# Reading the interface between a minibinder and a Bacillaceae UPF0738 protein

A tyrosine on a helix of the target, UPF0738 protein D0469_13030 from Bacillaceae, offered a binder both a broad ring to rest against and a hydroxyl for hydrogen bonding. The rest of the site combined further helical residues with strands bearing hydrophobic side chains and accessible backbone.

Target sequence: MKQKVTIAKAEWRGSELALVPGNETDLSVLKPKGQLLVDSDGLSFIYITEDDEDYIYISLPEAIWPELNVALRENSSVVAVSGGTQLELIGIHSELEYLIENIKGNGNYGEELVKRVEEIFFAESEF

The starting design, a helical minibinder of 63 residues: MKSLEELGREVAGFFGVDEKEVLRVARQKMPLVEGFWSERDQNLDILRQAARQLREEQAAAAQ

All complexes were modeled, so both the structures and the binding outcomes were predictions, not measurements. Each mutant was compared with the parent, meaning the best design up to that point.

## The target helix around Y98 and the binder's loop

The first edit, R48Q in binder helix 3, ranked worse than the parent. The arginine had hydrogen-bonded to the backbone of target L36 while lying against target L99 and N102, bridging a strand and a helix. The mutant could not be placed reliably on the target, perhaps because glutamine was too small to fill that space.

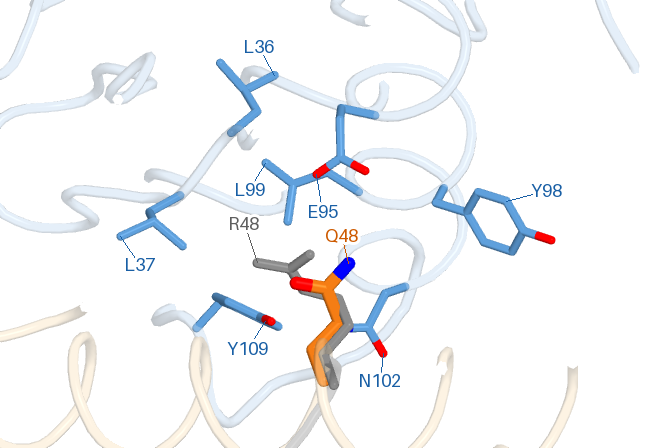
R48Q is shown with target L36, L99 and N102, with the old side chain gray, the new one orange and target residues blue. Here and below, any dashes link polar atoms that lie close in one sampled model; a bond that most other predictions lack is treated as absent in the text.

F15D, in binder helix 1, was predicted to be harmless but no help. Phenylalanine had leaned on target Y98, and aspartate kept that contact while adding a hydrogen bond to it. An aromatic ring thus seemed dispensable here, though the parent was retained.

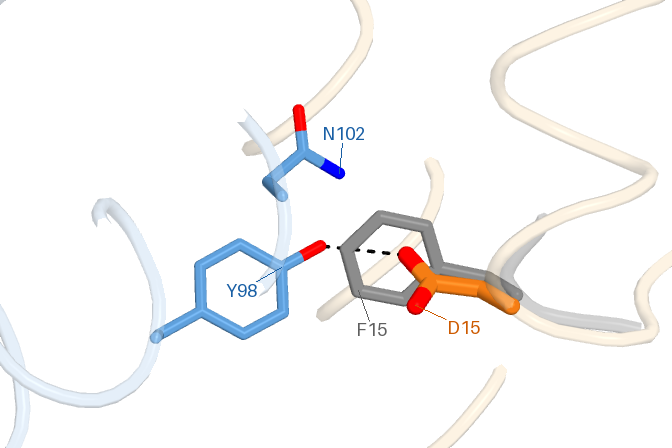
F15D is shown with target Y98 and N102.

F15Y also ranked about level with the parent and was set aside. Tyrosine still met target Y98 and reached on to touch and hydrogen-bond with target N102, but the additional contacts brought no evident advantage.

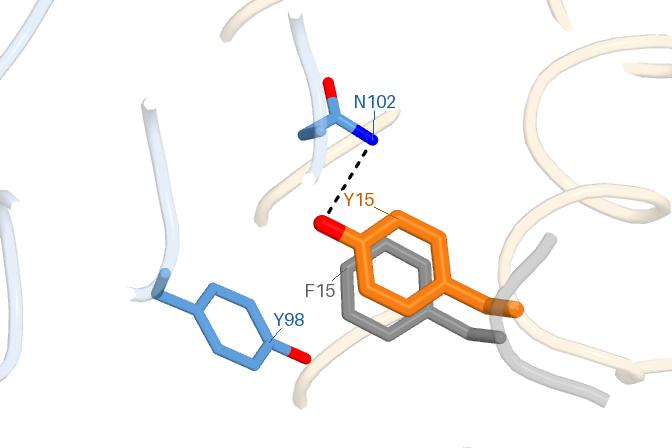
F15Y appears beside target Y98 and N102.

In the binder's loop, E34T made little difference by the score and was not kept. Glutamate had only grazed target K2, and threonine had no consistent partner, as might be expected at the fringe of an interface.

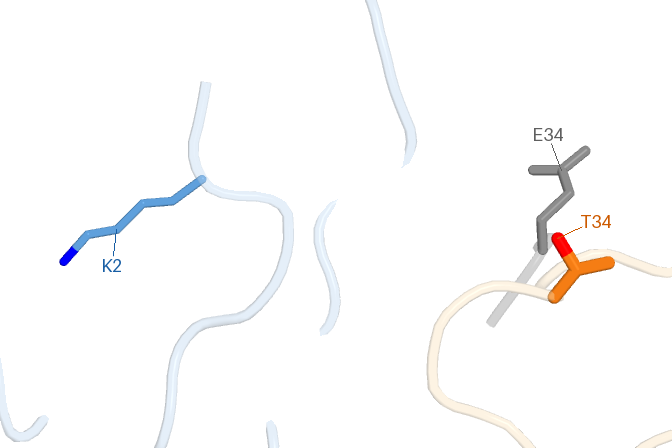
E34T is drawn with target K2.

## The polar patch at target S40

D41H, in binder helix 3, was predicted to be harmful. The aspartate had nestled against target S40, hydrogen-bonding to its side chain and backbone, despite the nearby negative charge of target D39. Histidine removed the like charge, yet the mutant had no trustworthy bound arrangement.

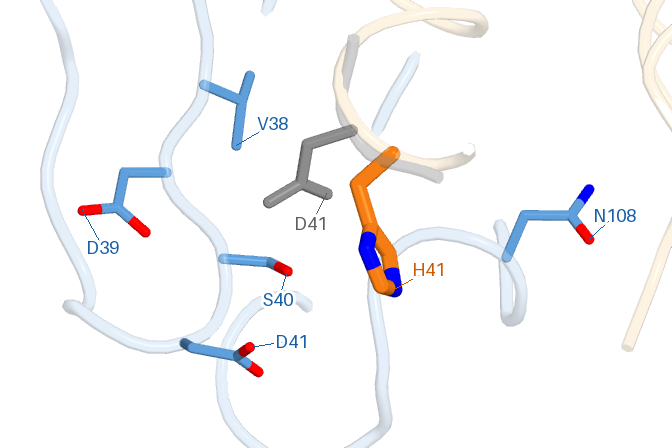
D41H is overlaid on the parent's pose, with target V38, D39 and S40.

The more conservative D41E was likewise inferior by the score. Its placement was also uncertain, so its contacts could not be read. Since glutamate kept the charge and added only a methylene, the hydrogen bonds to target S40 probably depended on aspartate's short reach. Binder D41 stayed.

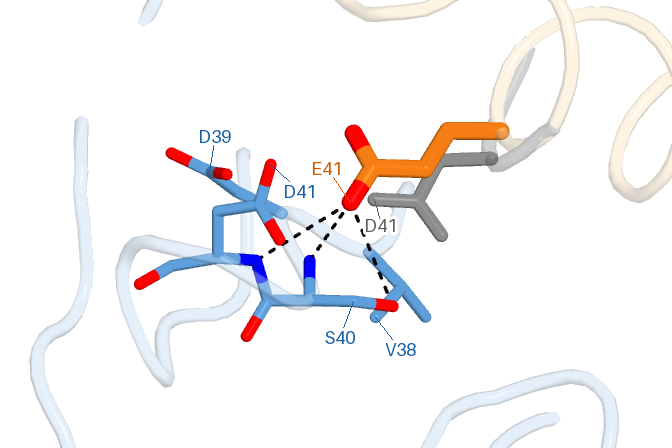
D41E is shown with target V38, D39, S40 and the target's own D41.

## The strands around target L37 and Y57

W37F, in the binder's loop, ranked far better and became the new parent. Tryptophan had rested on target L37, D39 and Y57. Phenylalanine kept those partners and added target V38 and I46, while binder R48 and R52 gained backbone hydrogen bonds with target Y98. The smaller ring plausibly settled more closely onto this largely hydrophobic surface.

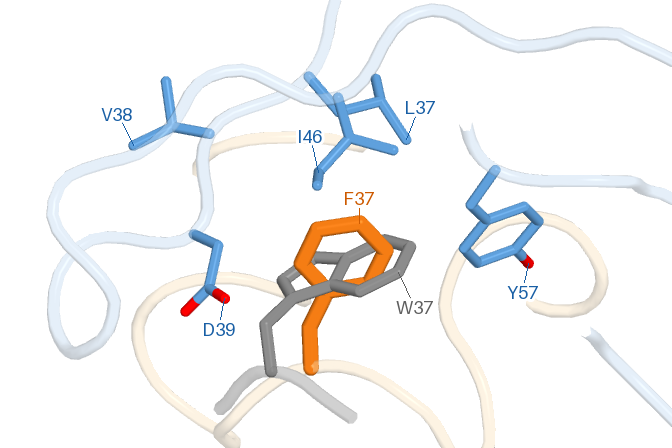
W37F is shown among target L37, V38, D39, I46 and Y57.

With F37L at the same position, the mutant was expected to be a far weaker binder. Of the ring's partners, leucine retained only target D39. Binder V33 came against target L37 and Y57, but binder D45, R48 and Q49 lost hydrogen bonds to the strand backbone. Phenylalanine, which was kept, apparently suited a space that tryptophan fitted awkwardly and leucine underfilled.

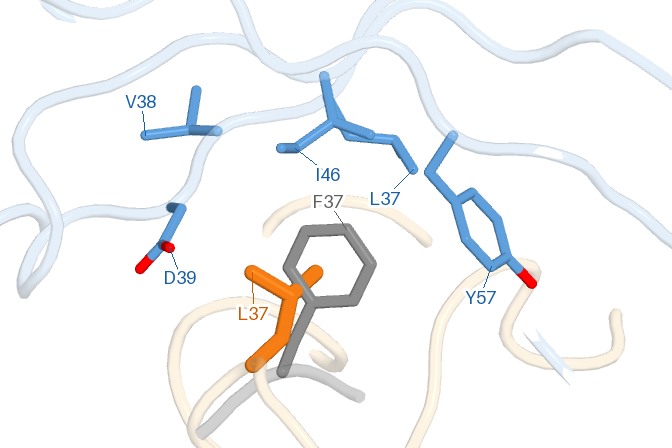
F37L appears with target L37, V38, D39, I46 and Y57.

D45F, in binder helix 3, left the ranking essentially unchanged and was not adopted. Aspartate had touched target L37 and V38 and hydrogen-bonded to the V38 backbone. Phenylalanine instead spread over target Q35, L36, L37 and I48, and this wider packing may have offset the missing hydrogen bond.

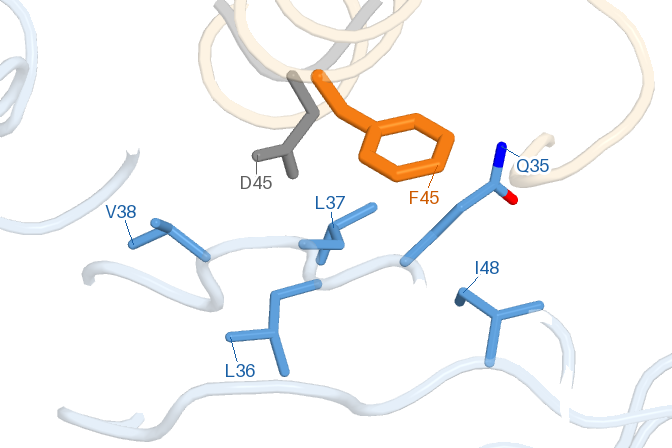
D45F is drawn with target Q35, L36, L37, V38 and I48.

The loop edit F36Y was predicted to destabilize the complex greatly, so binder F36 remained. Phenylalanine had contacted target K4, I46 and Y57, whereas tyrosine held only I46. A hydroxyl is costly to bury without a partner, and it may have pushed the ring out of position.

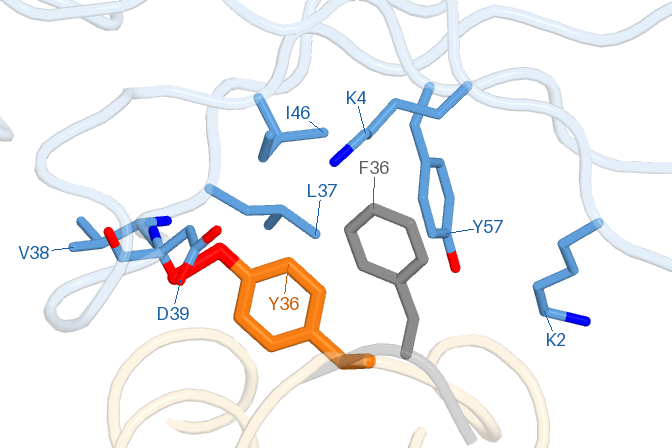
F36Y is shown with target K2, K4, I46 and Y57.

D45N was far superior by the score and was carried forward. Asparagine kept the contact with target L37 and the hydrogen bond to the target V38 backbone, though it no longer packed against V38. Binder Q49 also gained packing against target Q35.

Such modest shifts hardly explained so large a gain. One reading was that the neutral amide avoided the cost of burying a charge while preserving the hydrogen bond, whereas phenylalanine had removed the charge and the bond together.

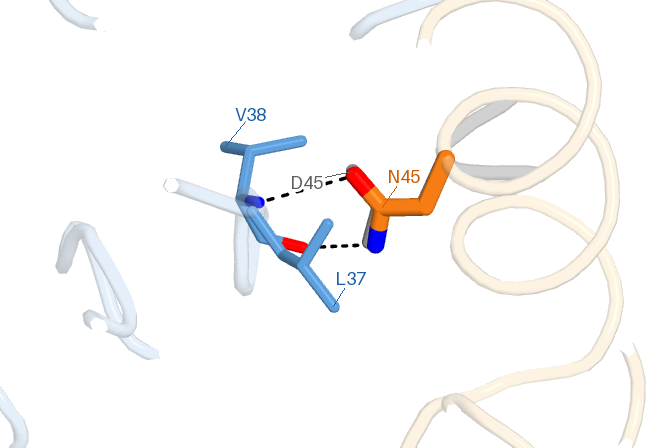
D45N appears beside target L37 and V38.

## The face of binder helix 3

R48Y ranked about the same as the parent, which kept its arginine. That side chain had hydrogen-bonded to target Y109 and the target L36 backbone and lain against target L99 and N102. Tyrosine instead packed against target E95, Y98 and L99, with hydrogen bonds to the backbone of E95 and L99. Alongside the earlier glutamine mutant, this suggested that size and reach mattered more here than positive charge.

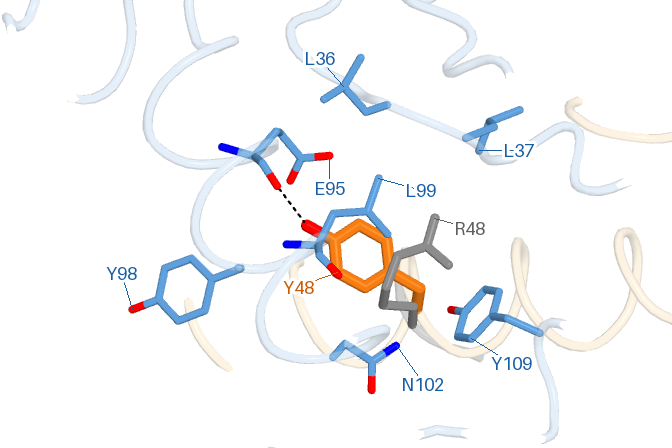
R48Y is shown with target L36, E95, Y98, L99, N102 and Y109.

D41P ranked far worse and was dropped. In the parent, the aspartate touched target D39 and S40 and hydrogen-bonded to S40, but the mutant yielded no dependable model of the complex. Proline could not supply those side-chain hydrogen bonds and may also have distorted the helix. Like histidine and glutamate, it pointed to a need for a short polar side chain.

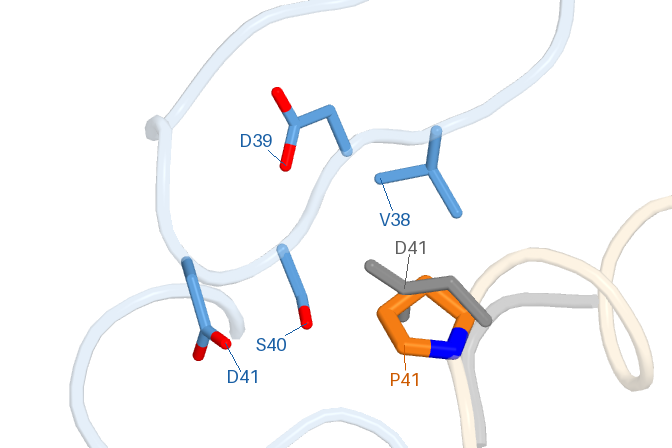
D41P is overlaid on the parent's pose, with target V38, D39 and S40.

Q49R was predicted to be very harmful, and the glutamine stayed. It had hydrogen-bonded to target Q35 and E95 and packed against Q35 and L37. Arginine kept the Q35 bond and L37 contact but lost E95, despite their opposite charges. Binder L32 also lost touch with target L37 and I48, suggesting that the longer side chain disturbed the fit beyond its own position.

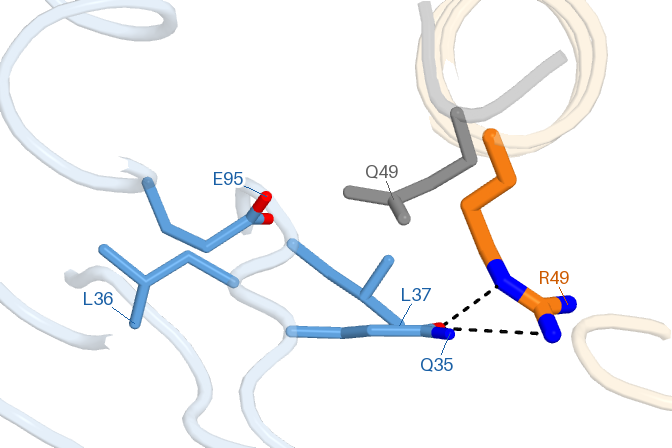
Q49R is drawn with target Q35, L36, L37 and E95.

## The helical surface from target Y98 to Y109

F15K, in binder helix 1, was predicted to stabilize the complex, and this mutant became the parent. Phenylalanine had by then been resting on both target Y98 and N102. Lysine kept the Y98 contact and hydrogen-bonded to N102, while packing was lost between binder F14 and target N102 and between binder Q49 and target Q35.

A flexible hydrocarbon stem with a charged tip could suit a ring next to an amide. However, tyrosine had also bonded to N102 without benefit in an earlier parent, so that bond alone did not explain the gain.

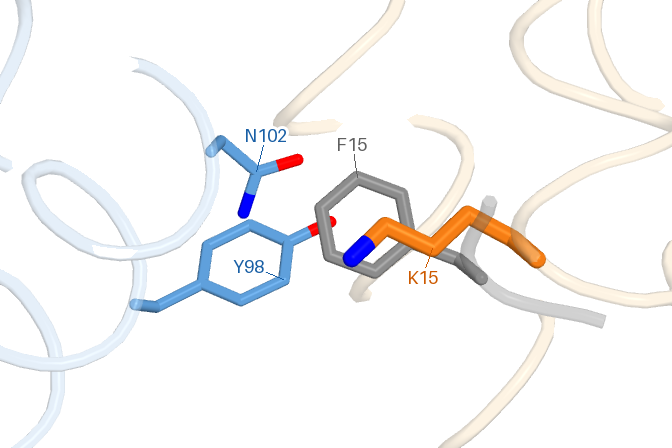
F15K is shown with target Y98 and N102.

L7T, in the same helix, was far inferior by the score and was discarded. Leucine had lain against target N108, while threonine made no lasting contact with the target. Hydrogen bonds from binder E10, K15 and R40 to target N108, N102 and S40, respectively, also disappeared, although binder R40 and R55 formed others. The shorter, branched threonine may have changed how helix 1 sat against the target.

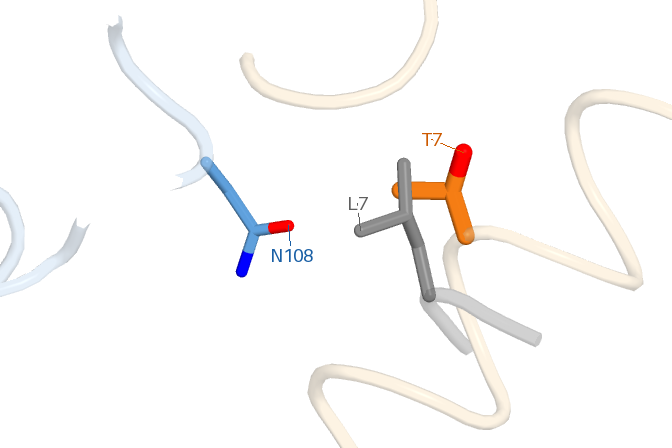
L7T appears with target N108.

L44N, in binder helix 3, was predicted to be neutral, leaving the parent in place. Leucine had contacted target N108 and Y109. Asparagine stayed against Y109 and hydrogen-bonded to the N108 backbone, apparently an even exchange of packing for a polar contact.

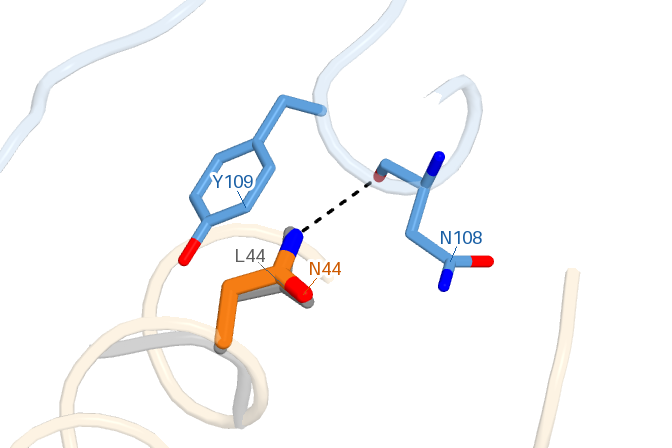
L44N is shown with target N108 and Y109.

## The interface as a whole

The best design carried W37F, D45N and F15K. It ranked far better than the starting design, and its interface was modeled with confidence.

Its sequence: MKSLEELGREVAGFKGVDEKEVLRVARQKMPLVEGFFSERDQNLNILRQAARQLREEQAAAAQ

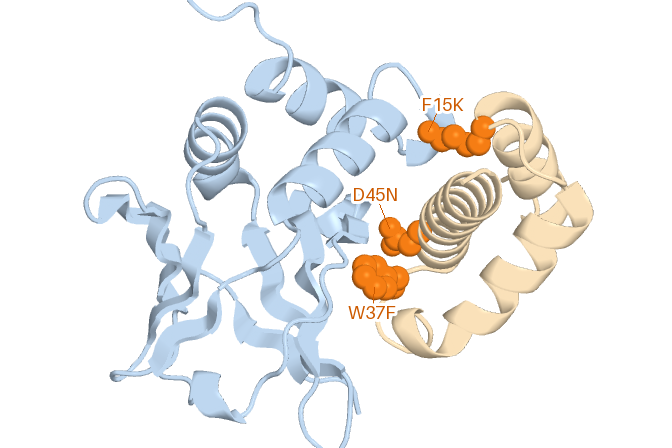
The whole final complex is shown with the target pale blue, the binder pale orange and the side chains from F15K, W37F and D45N as orange spheres.

Against the target's strands, the predictions favored phenylalanine at binder positions 36 and 37, covering target I46 and Y57. They disfavored an added hydroxyl at 36 and either tryptophan or leucine at 37. Along binder helix 3, they favored polar side chains of the right length: aspartate at 41 for target S40, neutral asparagine at 45 for the target V38 backbone, and glutamine at 49 for target Q35 and E95. Histidine, glutamate and proline at 41 were choices to avoid, as was arginine at 49.

Toward the target's helices, the predictions preferred leucine to threonine at binder position 7, lysine at 15, and a large side chain such as arginine or tyrosine to glutamine at 48. Binder positions 34 and 44 tolerated the edits tried. Overall, the models favored closely fitted hydrophobic rings on the strands, flanked by polar side chains sized to meet their hydrogen-bonding partners.